Fitting an antibody to the loops of a bacterial cupin

A proline sits in a short loop between two strands of our target, with an arginine on one side and a glycine on the other. Its ring offers a small nonpolar surface, with polar loops nearby. The target is a cupin type-2 domain-containing protein from Papillibacter cinnamivorans, and the binder is an antibody Fv. Every structure here is modelled, and whenever we speak of an effect on binding, we mean a computed prediction rather than a measurement.

The target sequence is: MSKIESGNWDESLWEMLRPGIERVVFATGADSMSCTIGRVQNGHEVRPHSHPNEQIALVIQGECDYYVGGKPYRLKAGSWVTVPAGVEHYIHVYDSPVPCMQMDIFTPARPEYTEAYQKFVREQDAGK

The starting antibody is: VH: QVQLVQSGAELKKPGASVKLSCKASGYISRRYTISWVKQATGQGLEWIGEIVIPVGEAYYNEKFKGRATLTADKSTSTAYMELRSLRSEDSAVYFCARREGFNGLDIWGTGTTVTVSS VL: DIQMTQSPSSLSASVGDRVTITCKASDHLGKDLAWYQQKPGQAPRLLISGASTLQTGVPSRFSGSGTGKDYTLTISSLQPEDFATYYCQQYFFFPLTFGGGTKVEIK

In silico complex, binder last:
């Protein structure tokens, strides 16, 4: 059964994954879904990928081209796009007026993201 | 508190390689990058690239891509820059500098002088 | 690549003067602009990040402003220790790029 949680991703620690890309994993009490927010700098290296999870990509801040199945969708704050299971997709941020903050919702859940993020947080907390 | 300790001066001939080190000490955040910045005598600053610590992923200024290699050793908190096929115009002071997240470079090493002469 | 044009390239000023240095970017930066001070033989020192955020330990006579493509560093009352070269740097676009520098000299 999912745990009832509330919080603010803005109070969370940002994990740097690559040059110009940071991520927070949040709402980890959800059983069937995973949630992430990425923060992406203009000119980052694009990396096309796919996964069996269905995804909704939303933009909270800034702008990007979001490629789904090879087609670009221009997203800005309030925009969203669906990513069907198994379809190749990626974000490209190159002319955003602020660092692009892009949220992903996945189903089924991605426990590997939660586990990696929690390890990162524990390692930062070791110096309490 | 955090300090970046850089390796000592290098004298090299054209065509050689050099590998510079930058060791982080003091309180060490696990989410930062080490940038490398070139400054030739009497000249401005030129960004070579950066590497994410401890992950080891790097981004290169195109001007140095193919000649510069950035690496990191987690166990020693040390970043490295190797510059190959040295030319006289590579004579410069090379700084390492940290940034944390999407910010300016807040901590700088004292620089390593590389001299390339025939 | 984003070009950063600093002006002036040098200036002469007296202690107590108000000094203004400008930095123009070839594209909009979203305020991801830093200012550094560098004295001869030393590494640069970060003064301001985020166009206007003064770093810890930097005197309040330093201030930054700007948005879009146009940014300014101001020293409200120049002190003897402020004679140095100043650089702007954008960190909004990869690759990161610096301005050409402004040398502030004694009049």
């Amino acid at each position: 059964m999912s745990k009832i949680e509330s919080g603010n991703w803005d109070e969370s620690l940002w994990e740097m994954l690559r040059p110009g890309i940071e991520r927070v994993v949040f709402a980890t009490g959800a059983d069937s879904m995973s949630c992430t927010i990425g923060r992406v700098q203009n000119g980052h290296e694009v990396r096309p990928h796919s996964h069996p999870n269905e995804q909704i990509a939303l933009v909270i801040q800034g702008e990007c081209d979001y490629y789904v199945g090879g087609k670009p969708y221009r997203l800005k704050a309030g925009s969203w796009v669906t990513v069907p299971a198994g379809v190749e997709h990626y974000i490209h941020v190159y002319d955003s007026p602020v660092p692009c903050m892009q949220m992903d919702i996945f189903t089924p859940a991605r426990p590997e993201y939660t586990e990696a993020y929690q390890k990162f947080v524990r390692e930062q907390d070791a110096g309490k | 508190q955090v300090q970046l300790v850089q390796s000592g001066a290098e004298l090299k001939k054209p065509g050689a390689s050099v590998k510079l080190s930058c060791k982080a000490s003091g309180y060490i955040s696990r989410r930062y990058t080490i940038s490398w910045v070139k400054q030739a005598t009497g000249q401005g600053l030129e960004w070579i690239g950066e590497i994410v610590i401890p992950v080891g992923e790097a981004y290169y200024n195109e001007k140095f891509k193919g000649r510069a290699t950035l690496t990191a050793d987690k166990s020693t908190s040390t970043a490295y820059m190797e510059l190959r096929s040295l030319r006289s115009e590579d004579s410069a002071v090379y700084f390492c500098a940290r940034r944390e997240g999407f910010n300016g470079l807040d901590i700088w090493g004292t620089g390593t002088t590389v001299t390339v002469s025939s | 690549d984003i070009q950063m044009t600093q002006s002036p390239s040098s200036l002469s000023a007296s202690v107590g003067d108000r000094v203004t240095i400008t930095c123009k970017a070839s594209d909009h930066l979203g305020k991801d602009l830093a200012w550094y001070q560098q004295k001869p033989g030393q590494a640069p020192r970060l003064l301001i990040s985020g166009a206007s955020t003064l770093q810890t330990g930097v005197p309040s006579r330093f201030s930054g402003s700007g948005t879009g493509k146009d940014y300014t560093l101001t020293i409200s009352s120049l002190q003897p220790e402020d004679f140095a070269t100043y650089y702007c740097q954008q960190y909004f676009f990869f690759p990161l790029t610096f301005g050409g520098g402004t040398k502030v000299e004694i009049k």

Numbering runs sequentially along each chain, without an antibody numbering scheme. Antibody residues are labelled heavy or light, and our proline is the target's Pro19. Each design is built on, and compared with, the current lead, which to begin with is the starting antibody.

We begin with heavy E57T/light H28Y, and predicted binding is much weaker. In the lead, heavy Glu57 in CDR-H2 rests against the target's Arg18 and forms a salt bridge with its Arg47, while light His28 in CDR-L1 touches target Pro97. The variant has no reliable placement on the target. Threonine cannot supply that salt bridge, a plausible cost, but we cannot divide the blame between the substitutions.

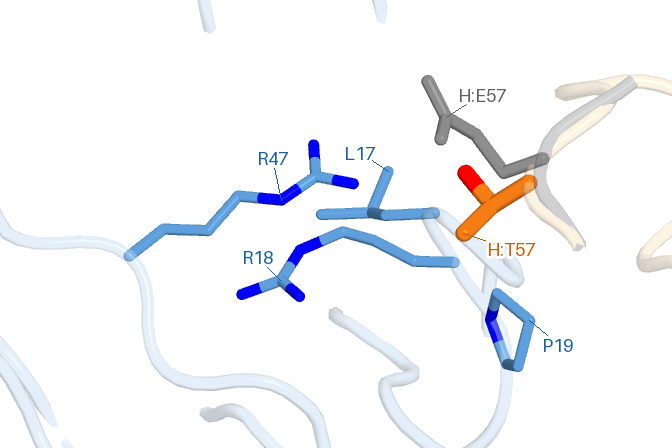
Heavy E57T is laid onto the earlier pose near Arg18 and Arg47, with the old side chain in gray, the new one in orange and target residues in blue. Dashes in these pictures mark polar contacts in a single prediction; the description keeps to bonds found in a majority of the models.

Heavy E50Y is computed to be strongly unfavorable. Heavy Glu50 in CDR-H2 lies against the target's Pro19, and with tyrosine there the model finds no convincing complex. An aromatic ring often pairs well with proline, but this one may not suit the space or the surroundings of the glutamate.

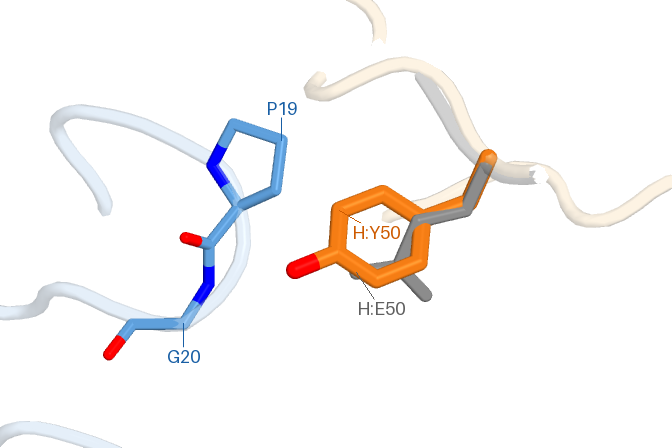
Heavy E50Y is superimposed on the earlier pose beside target Pro19 and Gly20.

With heavy E50V, predicted binding is weaker, though the drop is less severe. Again the pose is uncertain. Valine is small, so bulk cannot explain both results. Both substitutions remove the carboxylate, which suggests that glutamate's charge or shape matters in a way its contact with Pro19 does not reveal.

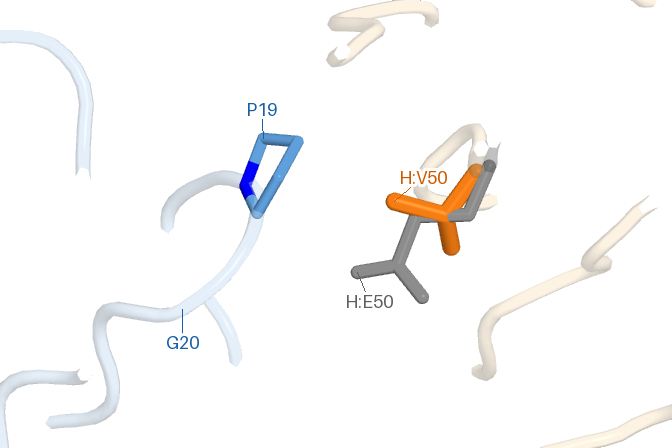
Heavy E50V is shown with target Pro19 and Gly20.

Next comes heavy F102R/light F94M, for which predicted binding is far weaker. Heavy Phe102 in CDR-H3 normally nestles among the target's Gly20, Glu22, Arg39, Val40, Gln41 and Pro99. Light Phe94 in CDR-L3 covers target Pro19, Gly20, Gln41 and Gly43, and its backbone hydrogen-bonds to that of Asn42. No dependable pose survives. Flexible side chains may be poor substitutes for these flat rings, although either change could be responsible.

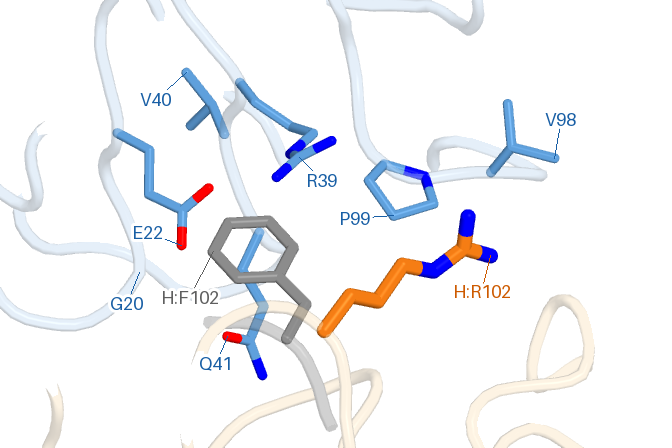
Heavy F102R is overlaid on the earlier pose among target Gly20, Glu22, Arg39, Val40, Gln41 and Pro99.

Light F92W is also computed to be very unfavorable. Light Phe92 in CDR-L3 lies along the target's Pro97, Val98 and Pro99, and the tryptophan variant cannot be placed with confidence. The side chain is still aromatic, so perhaps the wider indole is too large for this spot.

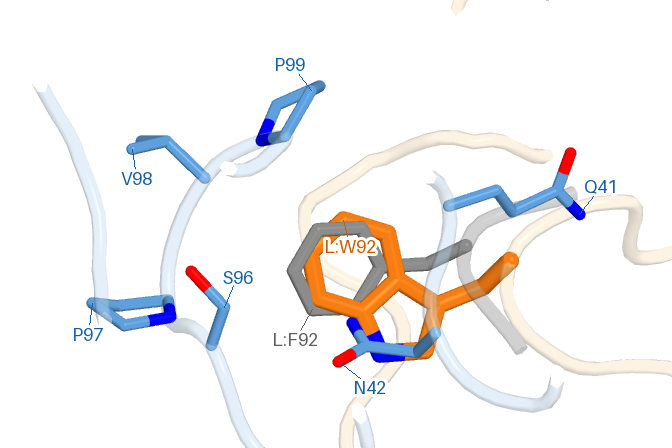
Light F92W appears beside target Asn42 and the stretch from Ser96 to Pro99.

For heavy V52R/light H28W, predicted binding is much weaker. Heavy Val52 in CDR-H2 fits against target Met16, Arg18 and Pro19, and light His28 meets target Pro97. The model gives no trustworthy arrangement for the variant. A long cation next to Arg18 could both crowd and repel, but the tryptophan may contribute too.

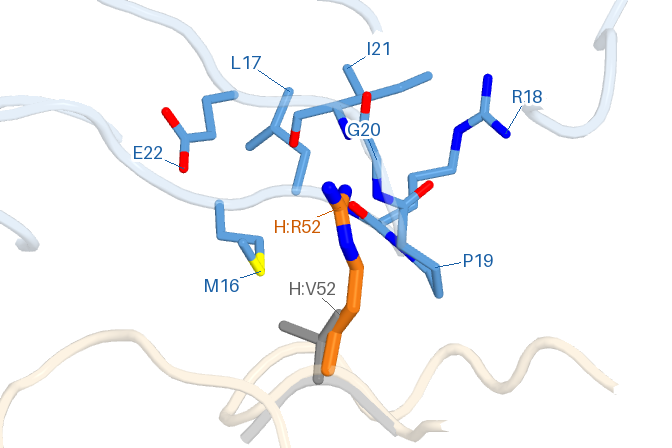
Heavy V52R is set onto the earlier pose next to target Met16, Arg18 and Pro19.

Heavy R99H is computed to be highly unfavorable. Heavy Arg99 only grazes the target's Gln41, yet with histidine the pose becomes unreliable. The contacts do not explain this. One possibility is that the arginine supports the shape of CDR-H3, the loop that carries heavy Phe102.

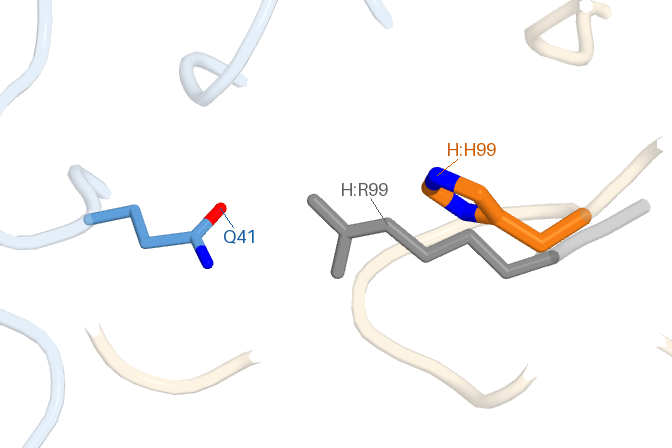
Heavy R99H is drawn with target Gln41.

Now take heavy F102D, where predicted binding is far weaker and no firm pose emerges. This time heavy Phe102 changes alone. Aspartate likely cannot cover the surface between target Gly20, Val40 and Pro99, and it would bring negative charge near target Glu22. Together with the earlier arginine, this hints that the site prefers a broad nonpolar group despite its charged neighbors.

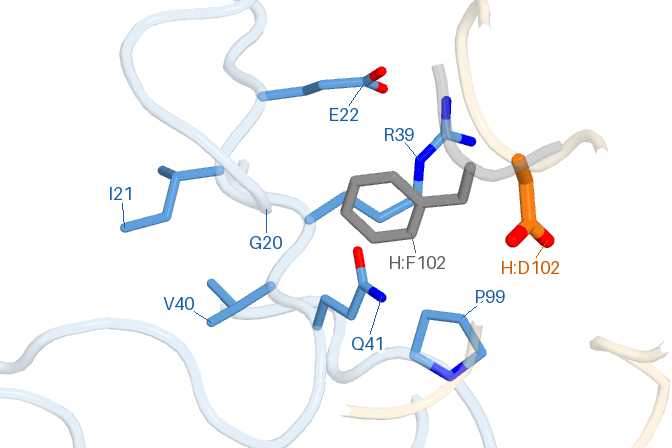
Heavy F102D is laid over the earlier pose amid target Gly20, Glu22, Arg39, Val40 and Pro99.

The pair heavy S29N/light F94Q is computed to be strongly unfavorable, and its placement is in doubt. Heavy Ser29 in CDR-H1 merely brushes the target's Gln124, whereas light Phe94 spans the loops carrying target Pro19 and Gln41. Losing the ring is the likelier cause, but this design cannot establish that.

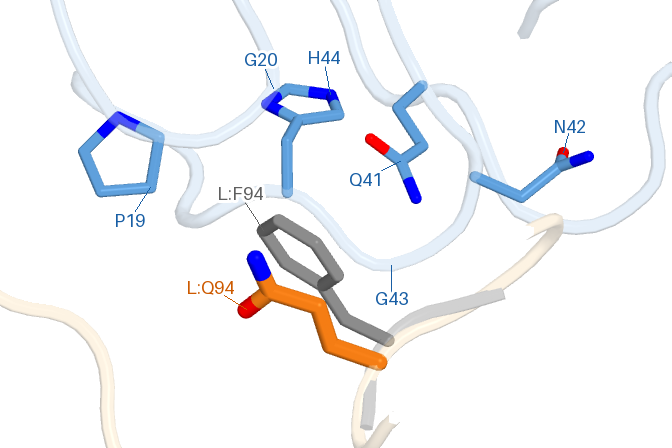
Light F94Q is superimposed on the earlier pose near target Pro19, Gly20 and Gln41 through His44.

With light F93K, predicted binding is much stronger. Light Phe93 in CDR-L3 leans on the target's Asn42. Lysine keeps that contact and adds a hydrogen bond to the backbone of target Tyr94. Meanwhile light His28 leaves target Pro97, and light Phe92 leaves target Val98. This polar edge seems to suit a long side chain with a donor at its tip. The design becomes the current lead.

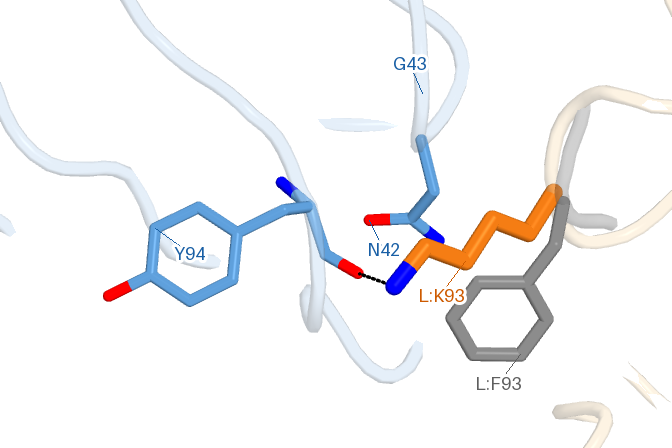
Light F93K is shown with target Asn42, Gly43 and Tyr94.

Light Y91H, added to that lead, is computed to be favorable. Tyrosine and histidine at this CDR-L3 position make the same hydrogen bond from their backbone to the target's Gln41. Elsewhere, heavy Tyr59 gains a contact with target Glu45. The smaller ring may let the interface settle, though the local contacts offer no clear reason. We carry this substitution forward too.

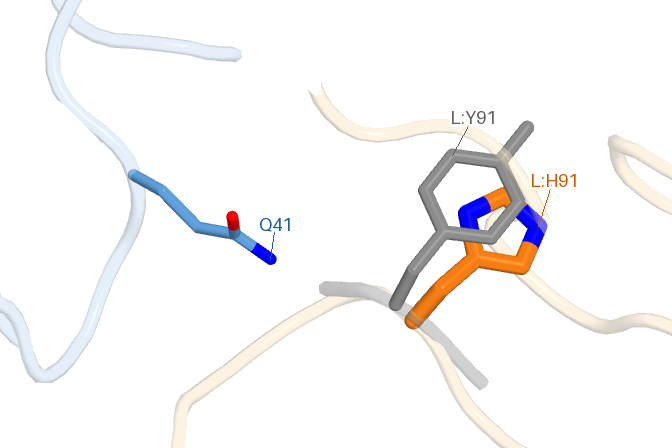
Light Y91H appears next to target Gln41.

Light F92Y leaves predicted binding essentially unchanged. In the current lead, light Phe92 touches target Asn42 and Pro97 and hydrogen-bonds through its backbone to Asn42. Tyrosine keeps the Asn42 interactions, trades Pro97 for Ser96 and adds a hydrogen bond to the backbone of Ser96, while heavy Tyr59 loses target Glu45. Gains and losses appear to cancel, and the lead keeps its phenylalanine.

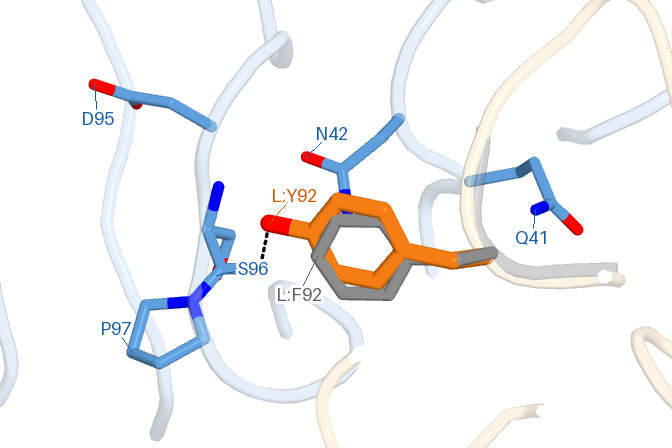
Light F92Y is drawn beside target Asn42, Ser96 and Pro97.

For heavy E57D, predicted binding is weaker. Like glutamate, aspartate touches the target's Arg18 and forms a salt bridge with Arg47, so the contacts alone do not account for the loss. Being shorter by a methylene, it may reach the arginine with poorer geometry. Glutamate stays.

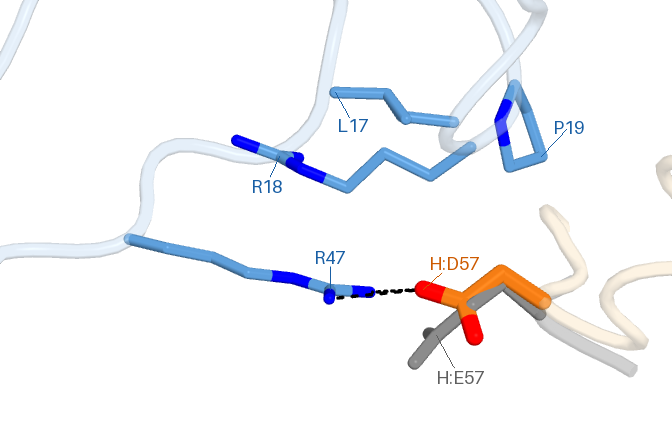
Heavy E57D is shown with target Arg18, Pro19 and Arg47.

Light F94S is computed to be very unfavorable. In the lead, light Phe94 covers target Pro19, Gly20, Gln41, Gly43 and now His44 as well; with serine, there is no credible pose. Serine could in principle keep the backbone hydrogen bond to target Asn42, so the ring's packing is probably what matters. That also fits the methionine and glutamine designs.

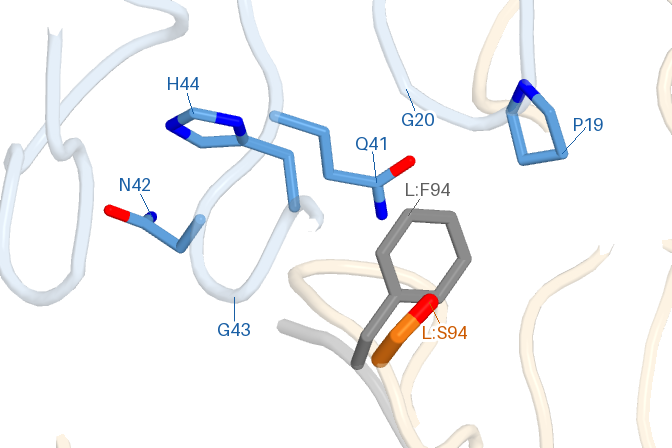
Light F94S is overlaid on the earlier pose by target Pro19, Gly20 and Gln41 through His44.

With heavy Y32S/light D32R, predicted binding is stronger. Heavy position 32 in CDR-H1 makes no lasting target contact as either tyrosine or serine. Light Asp32 in CDR-L1 makes none either, but arginine reaches the target's Pro99, and the backbone of light Phe92 gains a hydrogen bond to target Gln41. Arginine's reach is an appealing explanation, yet neither substitution is tested alone. Both enter the lead.

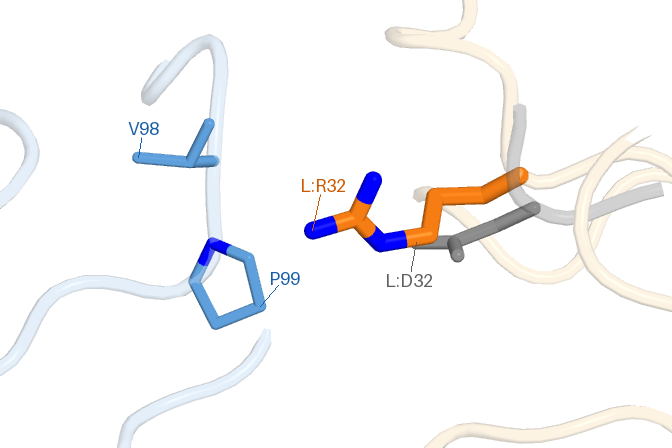
Light D32R appears alongside target Val98 and Pro99.

That lead is the best design overall. It combines heavy Y32S with light D32R/Y91H/F93K, its interface is modelled with confidence, and its predicted binding is far stronger than the starting antibody's.

Its sequence is: VH: QVQLVQSGAELKKPGASVKLSCKASGYISRRSTISWVKQATGQGLEWIGEIVIPVGEAYYNEKFKGRATLTADKSTSTAYMELRSLRSEDSAVYFCARREGFNGLDIWGTGTTVTVSS VL: DIQMTQSPSSLSASVGDRVTITCKASDHLGKRLAWYQQKPGQAPRLLISGASTLQTGVPSRFSGSGTGKDYTLTISSLQPEDFATYYCQQHFKFPLTFGGGTKVEIK

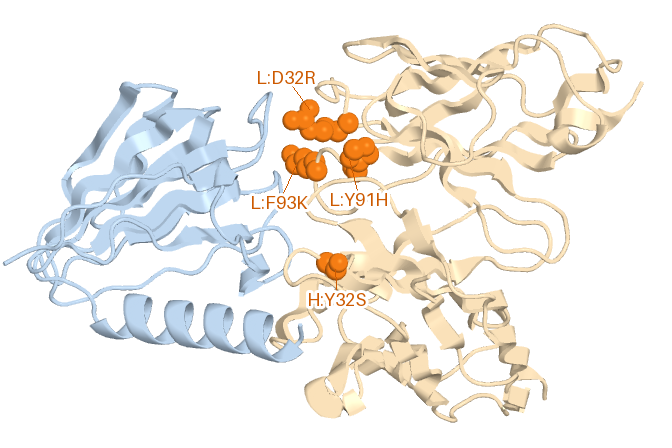
The whole final complex is shown with the target in pale blue, the antibody in pale orange and the side chains that differ from the start as orange spheres.

So what does this target want? The predictions favor phenylalanine at heavy 102 and light 94, spread over the surface around the target's Gly20 and Gln41. Around target Pro19, they favor keeping heavy Glu50, with heavy Val52 and Tyr59 completing the modelled packing. At heavy 57 they prefer an acid with glutamate's reach toward target Arg47. Heavy Arg30 and Arg31, never varied, add modelled salt bridges to target Glu15, Glu123 and Glu22, although heavy Arg31 also lies close to the like charge of target Arg39.

Along the target's Gln41 and Asn42 loop, the predictions favor CDR-L3 backbone hydrogen bonds, with histidine at light 91, phenylalanine or tyrosine at light 92, and lysine at light 93 reaching the backbone of target Tyr94. Arginine at light 32 is favored in company with serine at heavy 32. They argue against tryptophan at light 92, tyrosine or valine at heavy 50, aspartate at heavy 57, histidine in place of heavy Arg99, and small polar or charged replacements for the central phenylalanines.